# Editing a nanobody against ribosomal protein YlxQ

The target is YlxQ, a ribosomal protein from Eubacteriales.

Target sequence: MVDSKISNLLGLAMRAGNIVSGEETCKKELKKSLYLVIVAEDASNNTKKVFSDKCSYYNVPLKFMGTKDALGHCIGKTSRATIGIKDKKLATVLLNCMNHIDICP

The binder is a nanobody (VHH) of 117 residues, numbered sequentially along the chain rather than by an antibody scheme.

Starting nanobody sequence: EVQLVESGGGLVQTGGSLRLSCTASGSISSLVVLGWYRQVPGTQYELVAGIFSRGSTGYEDSVKGRFTISRDNAKNTLYLQMNSLKPEDTGMYYCAGISEGSPDFSWGQGTQVTVSS

The site on the target is mostly helical. One stretch runs from Lys5 to Ala16 and another from Lys89 to His100, with the loop residues Asn18 and Asp87 alongside. All structures and outcomes here come from computation, not from measurements of binding.

Each design is made from the best one so far, called the baseline, and compared with it. Edited residues always belong to the nanobody, and the residues they touch belong to the target.

## Design 1: S99D

Problem: Ser99 in CDR3 only grazes the target's Val93. What happens when it becomes aspartate?

Solution: The edit is expected to hurt and is dropped. The nanobody can no longer be placed reliably on the target. A charge may be hard to accommodate so near a hydrophobic side chain.

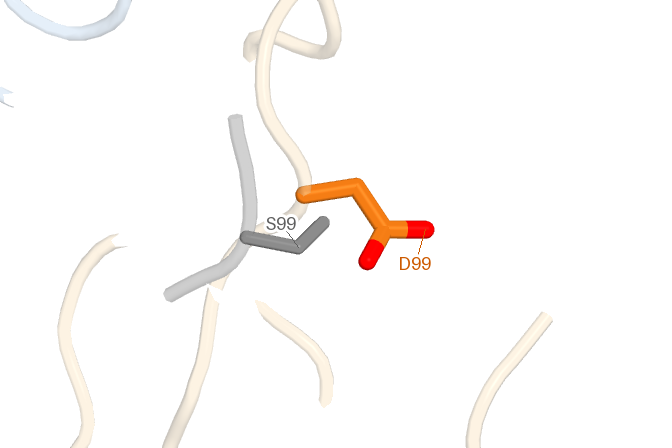
S99D is shown with the old side chain in gray and the new one in orange; target residues, blue in these close-ups, are too distant to be drawn here. Here and below, any dashes link polar atoms that lie close in one sampled model; only those that persist from model to model count as bonds in the text.

## Design 2: T57I and G58V

Problem: In CDR2, Thr57 and Gly58 both brush the target's Arg15 and Ala16, and Gly58 also brushes Leu12. How do branched hydrophobic residues fare here?

Solution: The pair is predicted to weaken binding, so the baseline stands. The binding position becomes uncertain. Valine may crowd the helix where glycine left room, but this design cannot separate the edits.

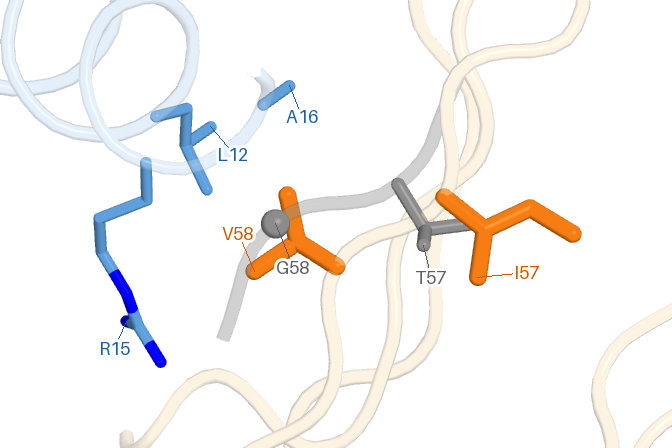
T57I and G58V are shown with the target's Leu12, Arg15 and Ala16.

## Design 3: L34M and T57I

Problem: Leu34 in CDR1 has no consistent target contact, while Thr57 skims Arg15 and Ala16. What do methionine and isoleucine do in their places?

Solution: Together they are computed to be favorable, and both enter the baseline. Met34 still has no steady partner and Ile57 keeps the same faint contacts, so the gain is unexplained. Since isoleucine is acceptable here, G58V is the likelier cause of the loss in Design 2.

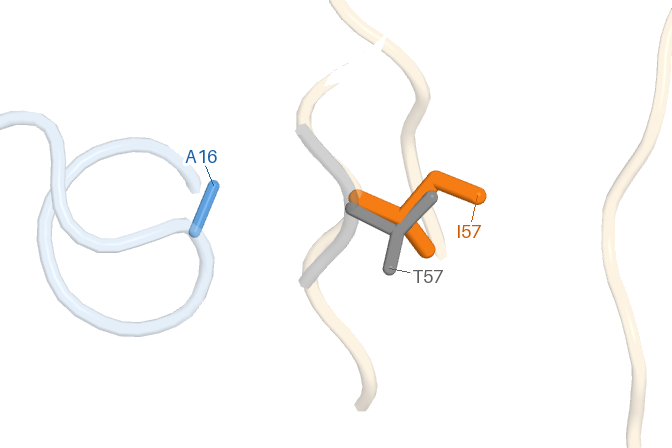
T57I is shown with the target's Ala16.

## Design 4: I57K, S99A, G101D and P103T

Problem: Ile57 lightly touches the target's Arg15 and Ala16, Ser99 grazes Val93, Gly101 grazes Asn96, and Pro103 rests on His100. What follows from changing all four?

Solution: Predicted binding is essentially unchanged, and the edits are not kept. Lys57, Ala99 and Asp101 remain marginal contacts, while Thr103 lies against both Asn96 and His100. The nanobody's Glu100 gains contact with Lys89 but loses its hydrogen bond to Thr92. Gains and losses may be cancelling.

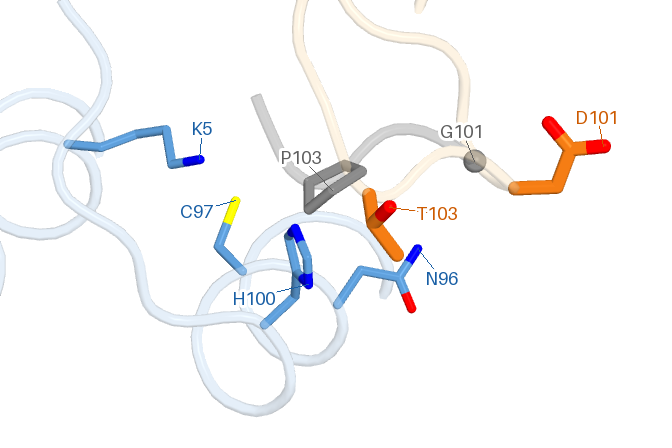
G101D and P103T are shown with the target's Lys5, Asn96, Cys97 and His100.

## Design 5: R54Y and S99V

Problem: Arg54 in CDR2 forms a salt bridge with the target's Asp87, and Ser99 sits at the fringe of Val93. How does the interface respond to tyrosine and valine?

Solution: These edits are expected to hurt badly and are discarded. No dependable arrangement of the complex emerges. Tyrosine cannot make the salt bridge, and branched valine may strain CDR3; either or both could be responsible.

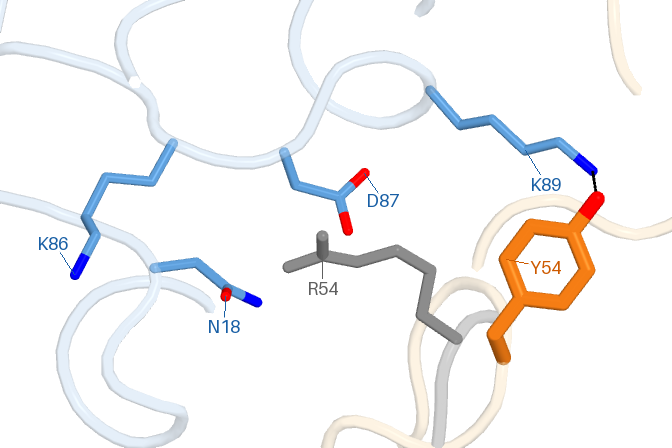
R54Y is shown with the target's Asn18, Lys86, Asp87 and Lys89.

## Design 6: F52G

Problem: Phe52 in CDR2 lies against the target's Leu12, Ala13, Ala16 and Leu90. What is the effect of removing its side chain?

Solution: Binding is predicted to weaken sharply, so Phe52 stays. The variant has no well-defined position on the target. Glycine probably leaves empty the hydrophobic patch that the ring covered between the helices.

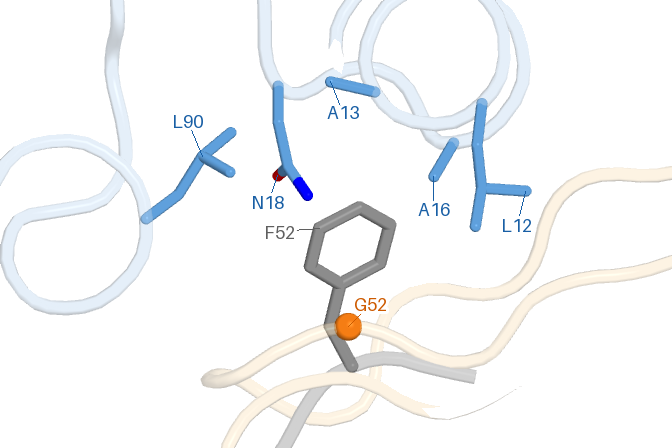
F52G, laid onto the earlier design's pose, is shown with the target's Leu12, Ala13, Ala16 and Leu90.

## Design 7: E100Q

Problem: Glu100 in CDR3 touches and hydrogen-bonds to the target's Thr92, and makes a backbone hydrogen bond with Asn96. How does its neutral counterpart compare?

Solution: Glutamine is computed to be unfavorable and is not adopted. The modelled complex becomes unreliable. Because the shape hardly changes, the lost negative charge is a plausible cause, particularly with the target's Lys89 nearby.

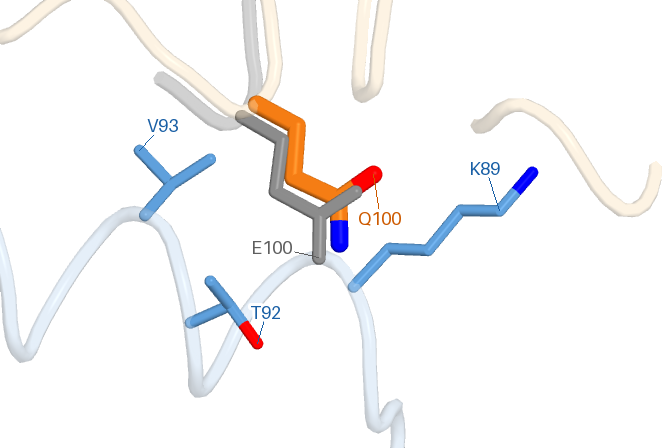
E100Q is shown with the target's Lys89, Thr92 and Val93.

## Design 8: V32F and F52H

Problem: Val32 in CDR1 sits against the target's Lys89 and Val93, and Phe52 covers Leu12, Ala13, Ala16 and Leu90. What happens with phenylalanine at 32 and histidine at 52?

Solution: The combination is computed to be strongly unfavorable and is set aside. The nanobody finds no convincing placement. Phe32 may be too bulky and His52 too polar, though their effects cannot be told apart.

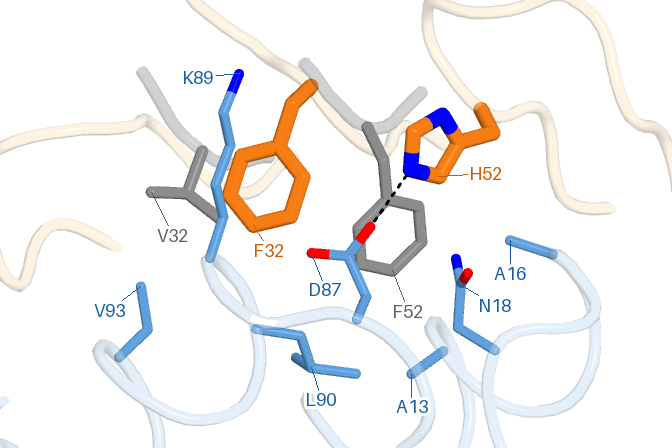
V32F and F52H are shown with target residues including Ala13, Ala16, Lys89, Leu90 and Val93.

## Design 9: S56I

Problem: Ser56 in CDR2 hydrogen-bonds to the target's Asn18. What does isoleucine do here?

Solution: It is expected to hurt a great deal, and serine remains. The fit to the target is left unresolved. Isoleucine has no hydroxyl and takes more room, which suggests that this spot suits a small polar side chain.

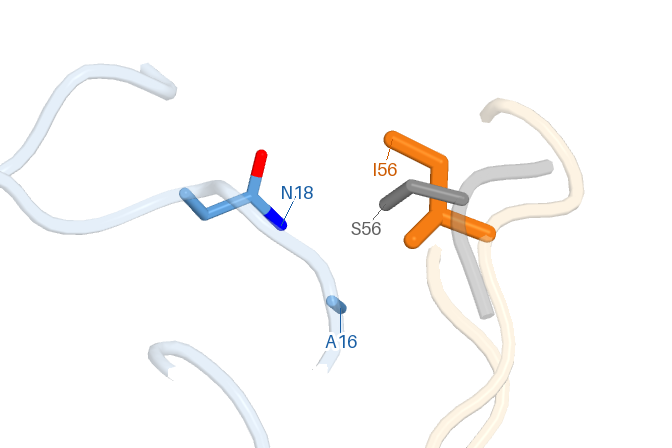
S56I is shown with the target's Ala16 and Asn18.

## Design 10: S99V and S102Y

Problem: In CDR3, Ser99 and Ser102 make only glancing contact with the target's Val93 and Asn96, respectively. How do larger residues fare?

Solution: The pair is predicted to weaken binding greatly and is not carried forward. No trustworthy pose results. Such faint contacts explain little, so the loop's shape may be at issue. S99V also appears in Design 5, making it a suspect, but it is never tested alone.

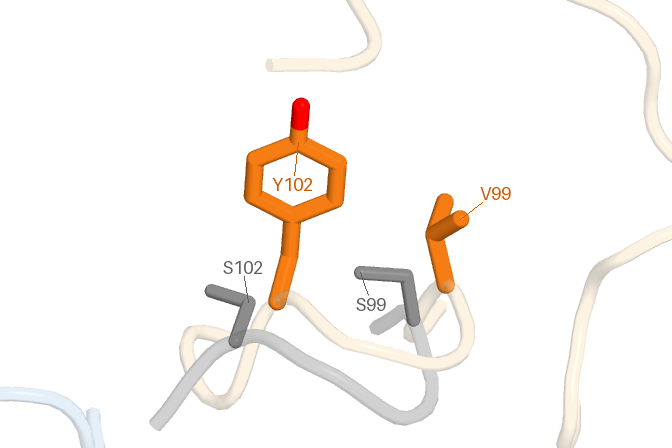
S99V and S102Y are shown, with no target residue near enough to be drawn.

## Design 11: G50N

Problem: Gly50 in CDR2 just reaches the target's Leu12. What happens when it gains an amide side chain?

Solution: Asparagine is computed to be highly unfavorable, so glycine is retained. The docking becomes doubtful. Glycine may contribute by leaving space for Leu12, whereas asparagine would push a polar group toward that hydrophobic residue.

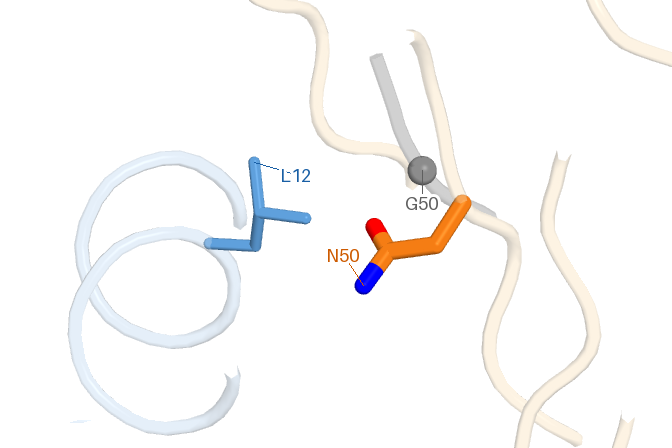
G50N is shown with the target's Leu12.

## Design 12: F52Q

Problem: The ring of Phe52 contacts the target's Leu12, Ala13, Ala16 and Leu90. How does flexible glutamine compare?

Solution: A large loss of binding is predicted, and the baseline holds. The complex cannot be modelled with confidence. Glutamine restores some of the volume that glycine lacks, but its amide is probably a poor match for these nonpolar neighbors.

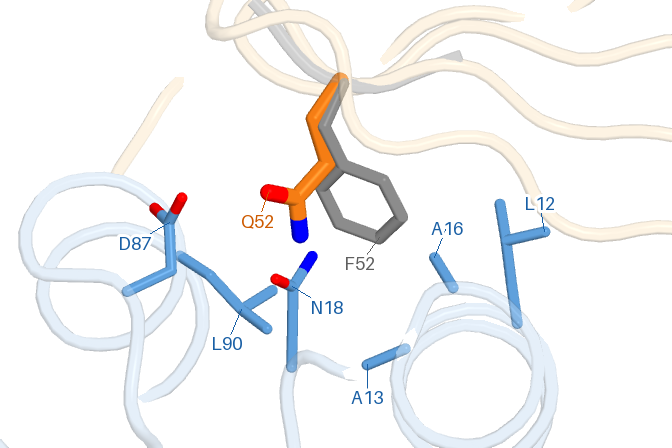
F52Q, laid onto the earlier design's pose, is shown with target residues including Leu12, Ala13, Ala16 and Leu90.

## Design 13: F52Y

Problem: Tyrosine adds just a hydroxyl to Phe52, which nestles among the target's Leu12, Ala13, Ala16 and Leu90. What difference does it make?

Solution: Even this edit is expected to hurt severely, and it is dropped. The nanobody's position is again uncertain. The hydroxyl may clash or be buried without a partner. Taken together, the variants at 52 suggest a snug site that needs a fully nonpolar side chain.

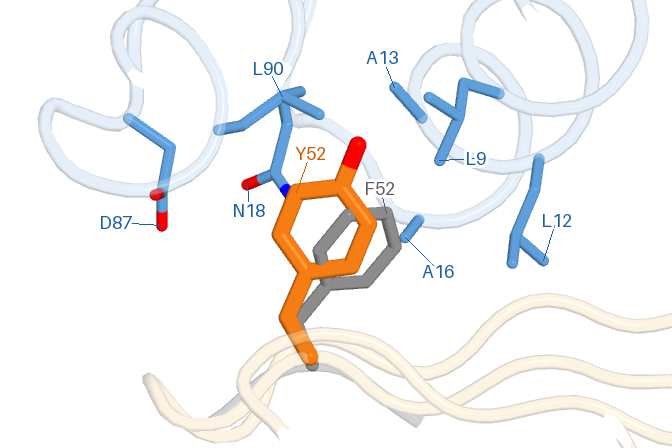
F52Y, laid onto the earlier design's pose, is shown with target residues including Leu9, Leu12, Ala13, Ala16 and Leu90.

## Design 14: P103T

Problem: Pro103 in CDR3 leans on the target's His100. What does threonine do as the only edit?

Solution: P103T is predicted to strengthen binding and joins the baseline. Thr103 lies against Asn96 and His100 and makes a backbone hydrogen bond with Lys5. The nanobody's Val33 now meets Leu12, and its Glu100 gains contact with Lys89 while losing the hydrogen bond to Thr92.

Releasing proline's backbone constraint may let the loop settle more closely. The other edits in Design 4 apparently offset this benefit.

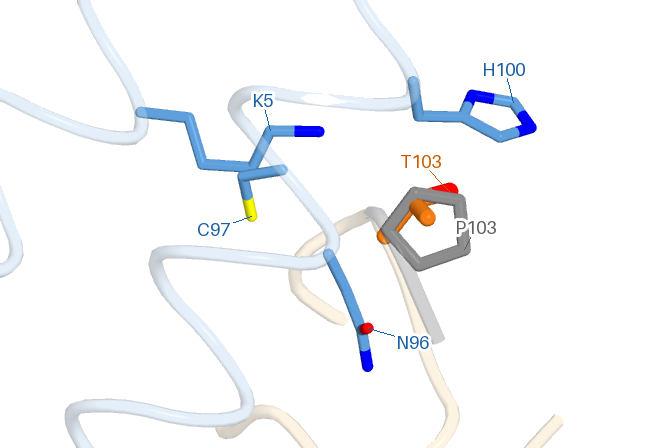
P103T is shown with the target's Lys5, Asn96, Cys97 and His100.

## Design 15: R54N

Problem: In the current baseline, Arg54 only brushes the target's Lys86 and Asp87. How does a shorter, neutral residue compare?

Solution: Asparagine is expected to help and is carried forward. Asn54 hydrogen-bonds to Asn18 and Asp87, although the nanobody's Tyr37 loses contact with the target's Asn8. A compact amide can both donate and accept hydrogen bonds, and it seems to fit these loops better than a long arginine.

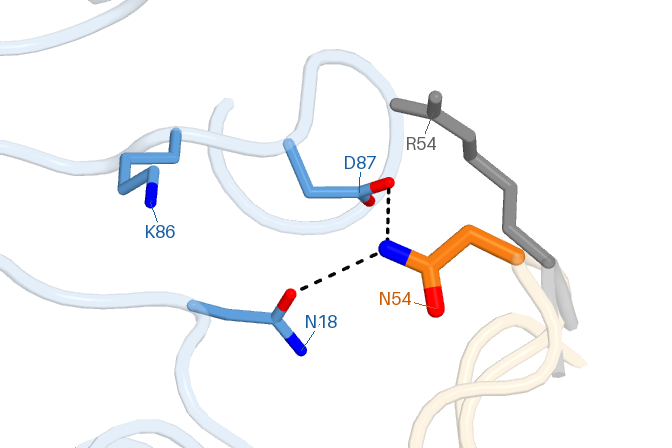
R54N is shown with the target's Asn18, Lys86 and Asp87.

## Design 16: S30I, L31F, D104E and F105Y

Problem: Ser30 and Leu31 in CDR1 have no lasting target contacts. In CDR3, Asp104 forms a salt bridge with the target's Lys5, and Phe105 rests on Lys5 and Leu9. What do these four edits do together?

Solution: The set is computed to be favorable and becomes part of the baseline. Ile30 and Phe31 still lack steady contacts, Glu104 keeps the salt bridge, and Tyr105 keeps the same neighbors. The CDR3 edits preserve an acid and an aromatic ring beside Lys5, but the contacts do not reveal which edit helps or why.

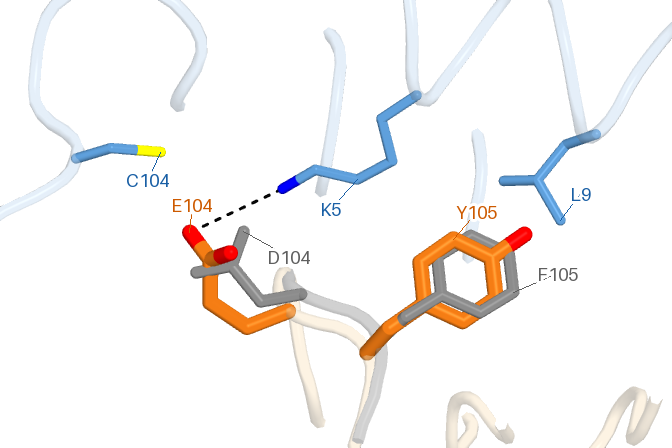
D104E and F105Y are shown with the target's Lys5, Leu9 and Cys104.

## Design 17: E100R

Problem: Glu100 now lies along the target's Lys89 and Thr92, with a backbone hydrogen bond to Asn96. What does reversing its charge do?

Solution: Arginine is predicted to weaken binding, so glutamate stays. Arg100 keeps those contacts, but the nanobody's Asp61 loses its salt bridge to the target's Arg15. Together with E100Q, this suggests that a negative charge is preferred near Lys89.

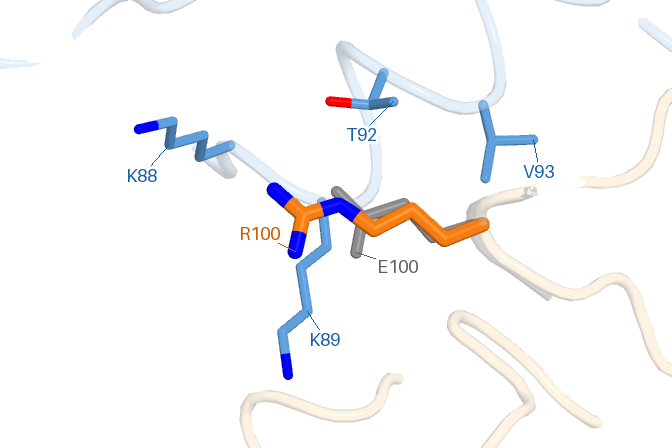
E100R is shown with the target's Lys88, Lys89, Thr92 and Val93.

## Design 18: S56Y and E104Y

Problem: Ser56 touches the target's Ala16 and hydrogen-bonds to Asn18, while Glu104 pairs with Lys5. How does tyrosine fare at both positions?

Solution: The edits are expected to hurt substantially, and neither is kept. Tyr56 lies against Ala16, Gly17 and Asn18 but lacks the hydrogen bond. Tyr104 has no stable target contact, and the nanobody's Tyr105 comes off Leu9. The added bulk apparently cannot replace the lost polar interactions, though each edit's share is unknown.

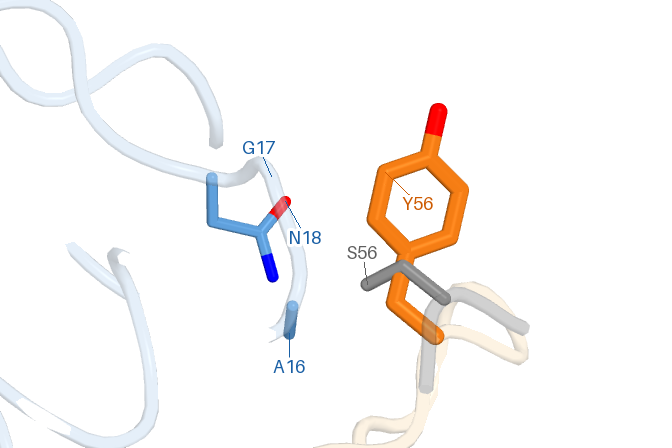
S56Y is shown with the target's Ala16, Gly17 and Asn18.

## Design 19: I98L

Problem: Ile98 in CDR3 presses against the target's Val93. What changes with its isomer, leucine?

Solution: The edit is computed to be about neutral, and Ile98 is retained. Leu98 still contacts Val93. The nanobody's Phe52 gains contact with Leu9, while its Tyr105 loses Leu9 and its Glu100 loses Lys89. Either hydrophobic shape seems acceptable.

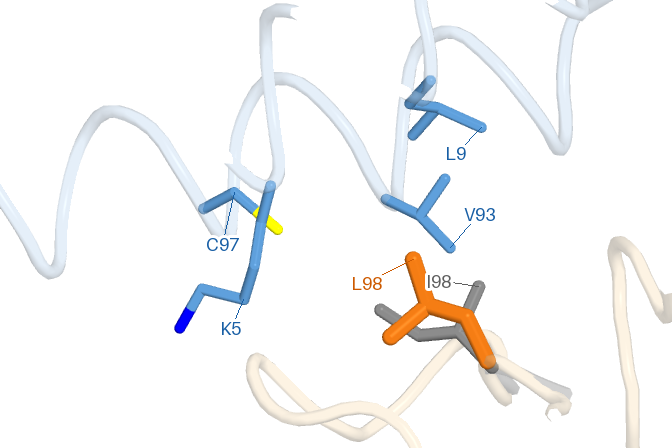
I98L is shown with the target's Lys5, Leu9, Val93 and Cys97.

## The best design

Design 16 is the best overall, carrying S30I, L31F, L34M, R54N, T57I, P103T, D104E and F105Y. It is predicted to bind far better than the starting nanobody, and its interface is modelled with confidence.

Final nanobody sequence: EVQLVESGGGLVQTGGSLRLSCTASGSISIFVVMGWYRQVPGTQYELVAGIFSNGSIGYEDSVKGRFTISRDNAKNTLYLQMNSLKPEDTGMYYCAGISEGSTEYSWGQGTQVTVSS

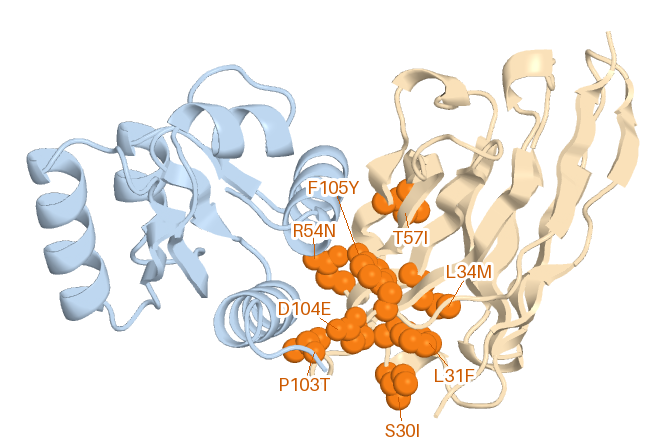
The final complex shows the target in pale blue, the nanobody in pale orange, and the side chains that differ from the start as orange spheres.

## What this target wants from a binder

The predictions favor a closely fitted hydrophobic center, with the nanobody's Phe52 against the target's Leu12, Ala13, Ala16 and Leu90. Around it, the nanobody's Val32 covers Lys89, Leu90 and Val93, its Leu47 meets Leu12, and isoleucine or leucine at 98 meets Val93. An aromatic ring at 105 lies over Lys5 and Leu9.

At the edges, they favor compact polar residues: asparagine at 54 for the target's Asn18 and Asp87, serine at 56 for Asn18, and threonine at 103 beside Asn96 and His100. Acidic residues face the target's positive charges, with Glu100 near Lys89 and an acid at 104 paired with Lys5. The nanobody's Asp61 and Tyr59 hold the target's Arg15 through a salt bridge and a backbone hydrogen bond, though neither is tested by an edit.

The predictions argue against shrinking Phe52 or adding polarity to it, enlarging Ser56, and removing the charge at 100. Light contact does not imply spare room: asparagine at 50 and aspartate at 99 are each unfavorable alone, and valine at 58 or 99 appears only in combinations predicted to weaken binding.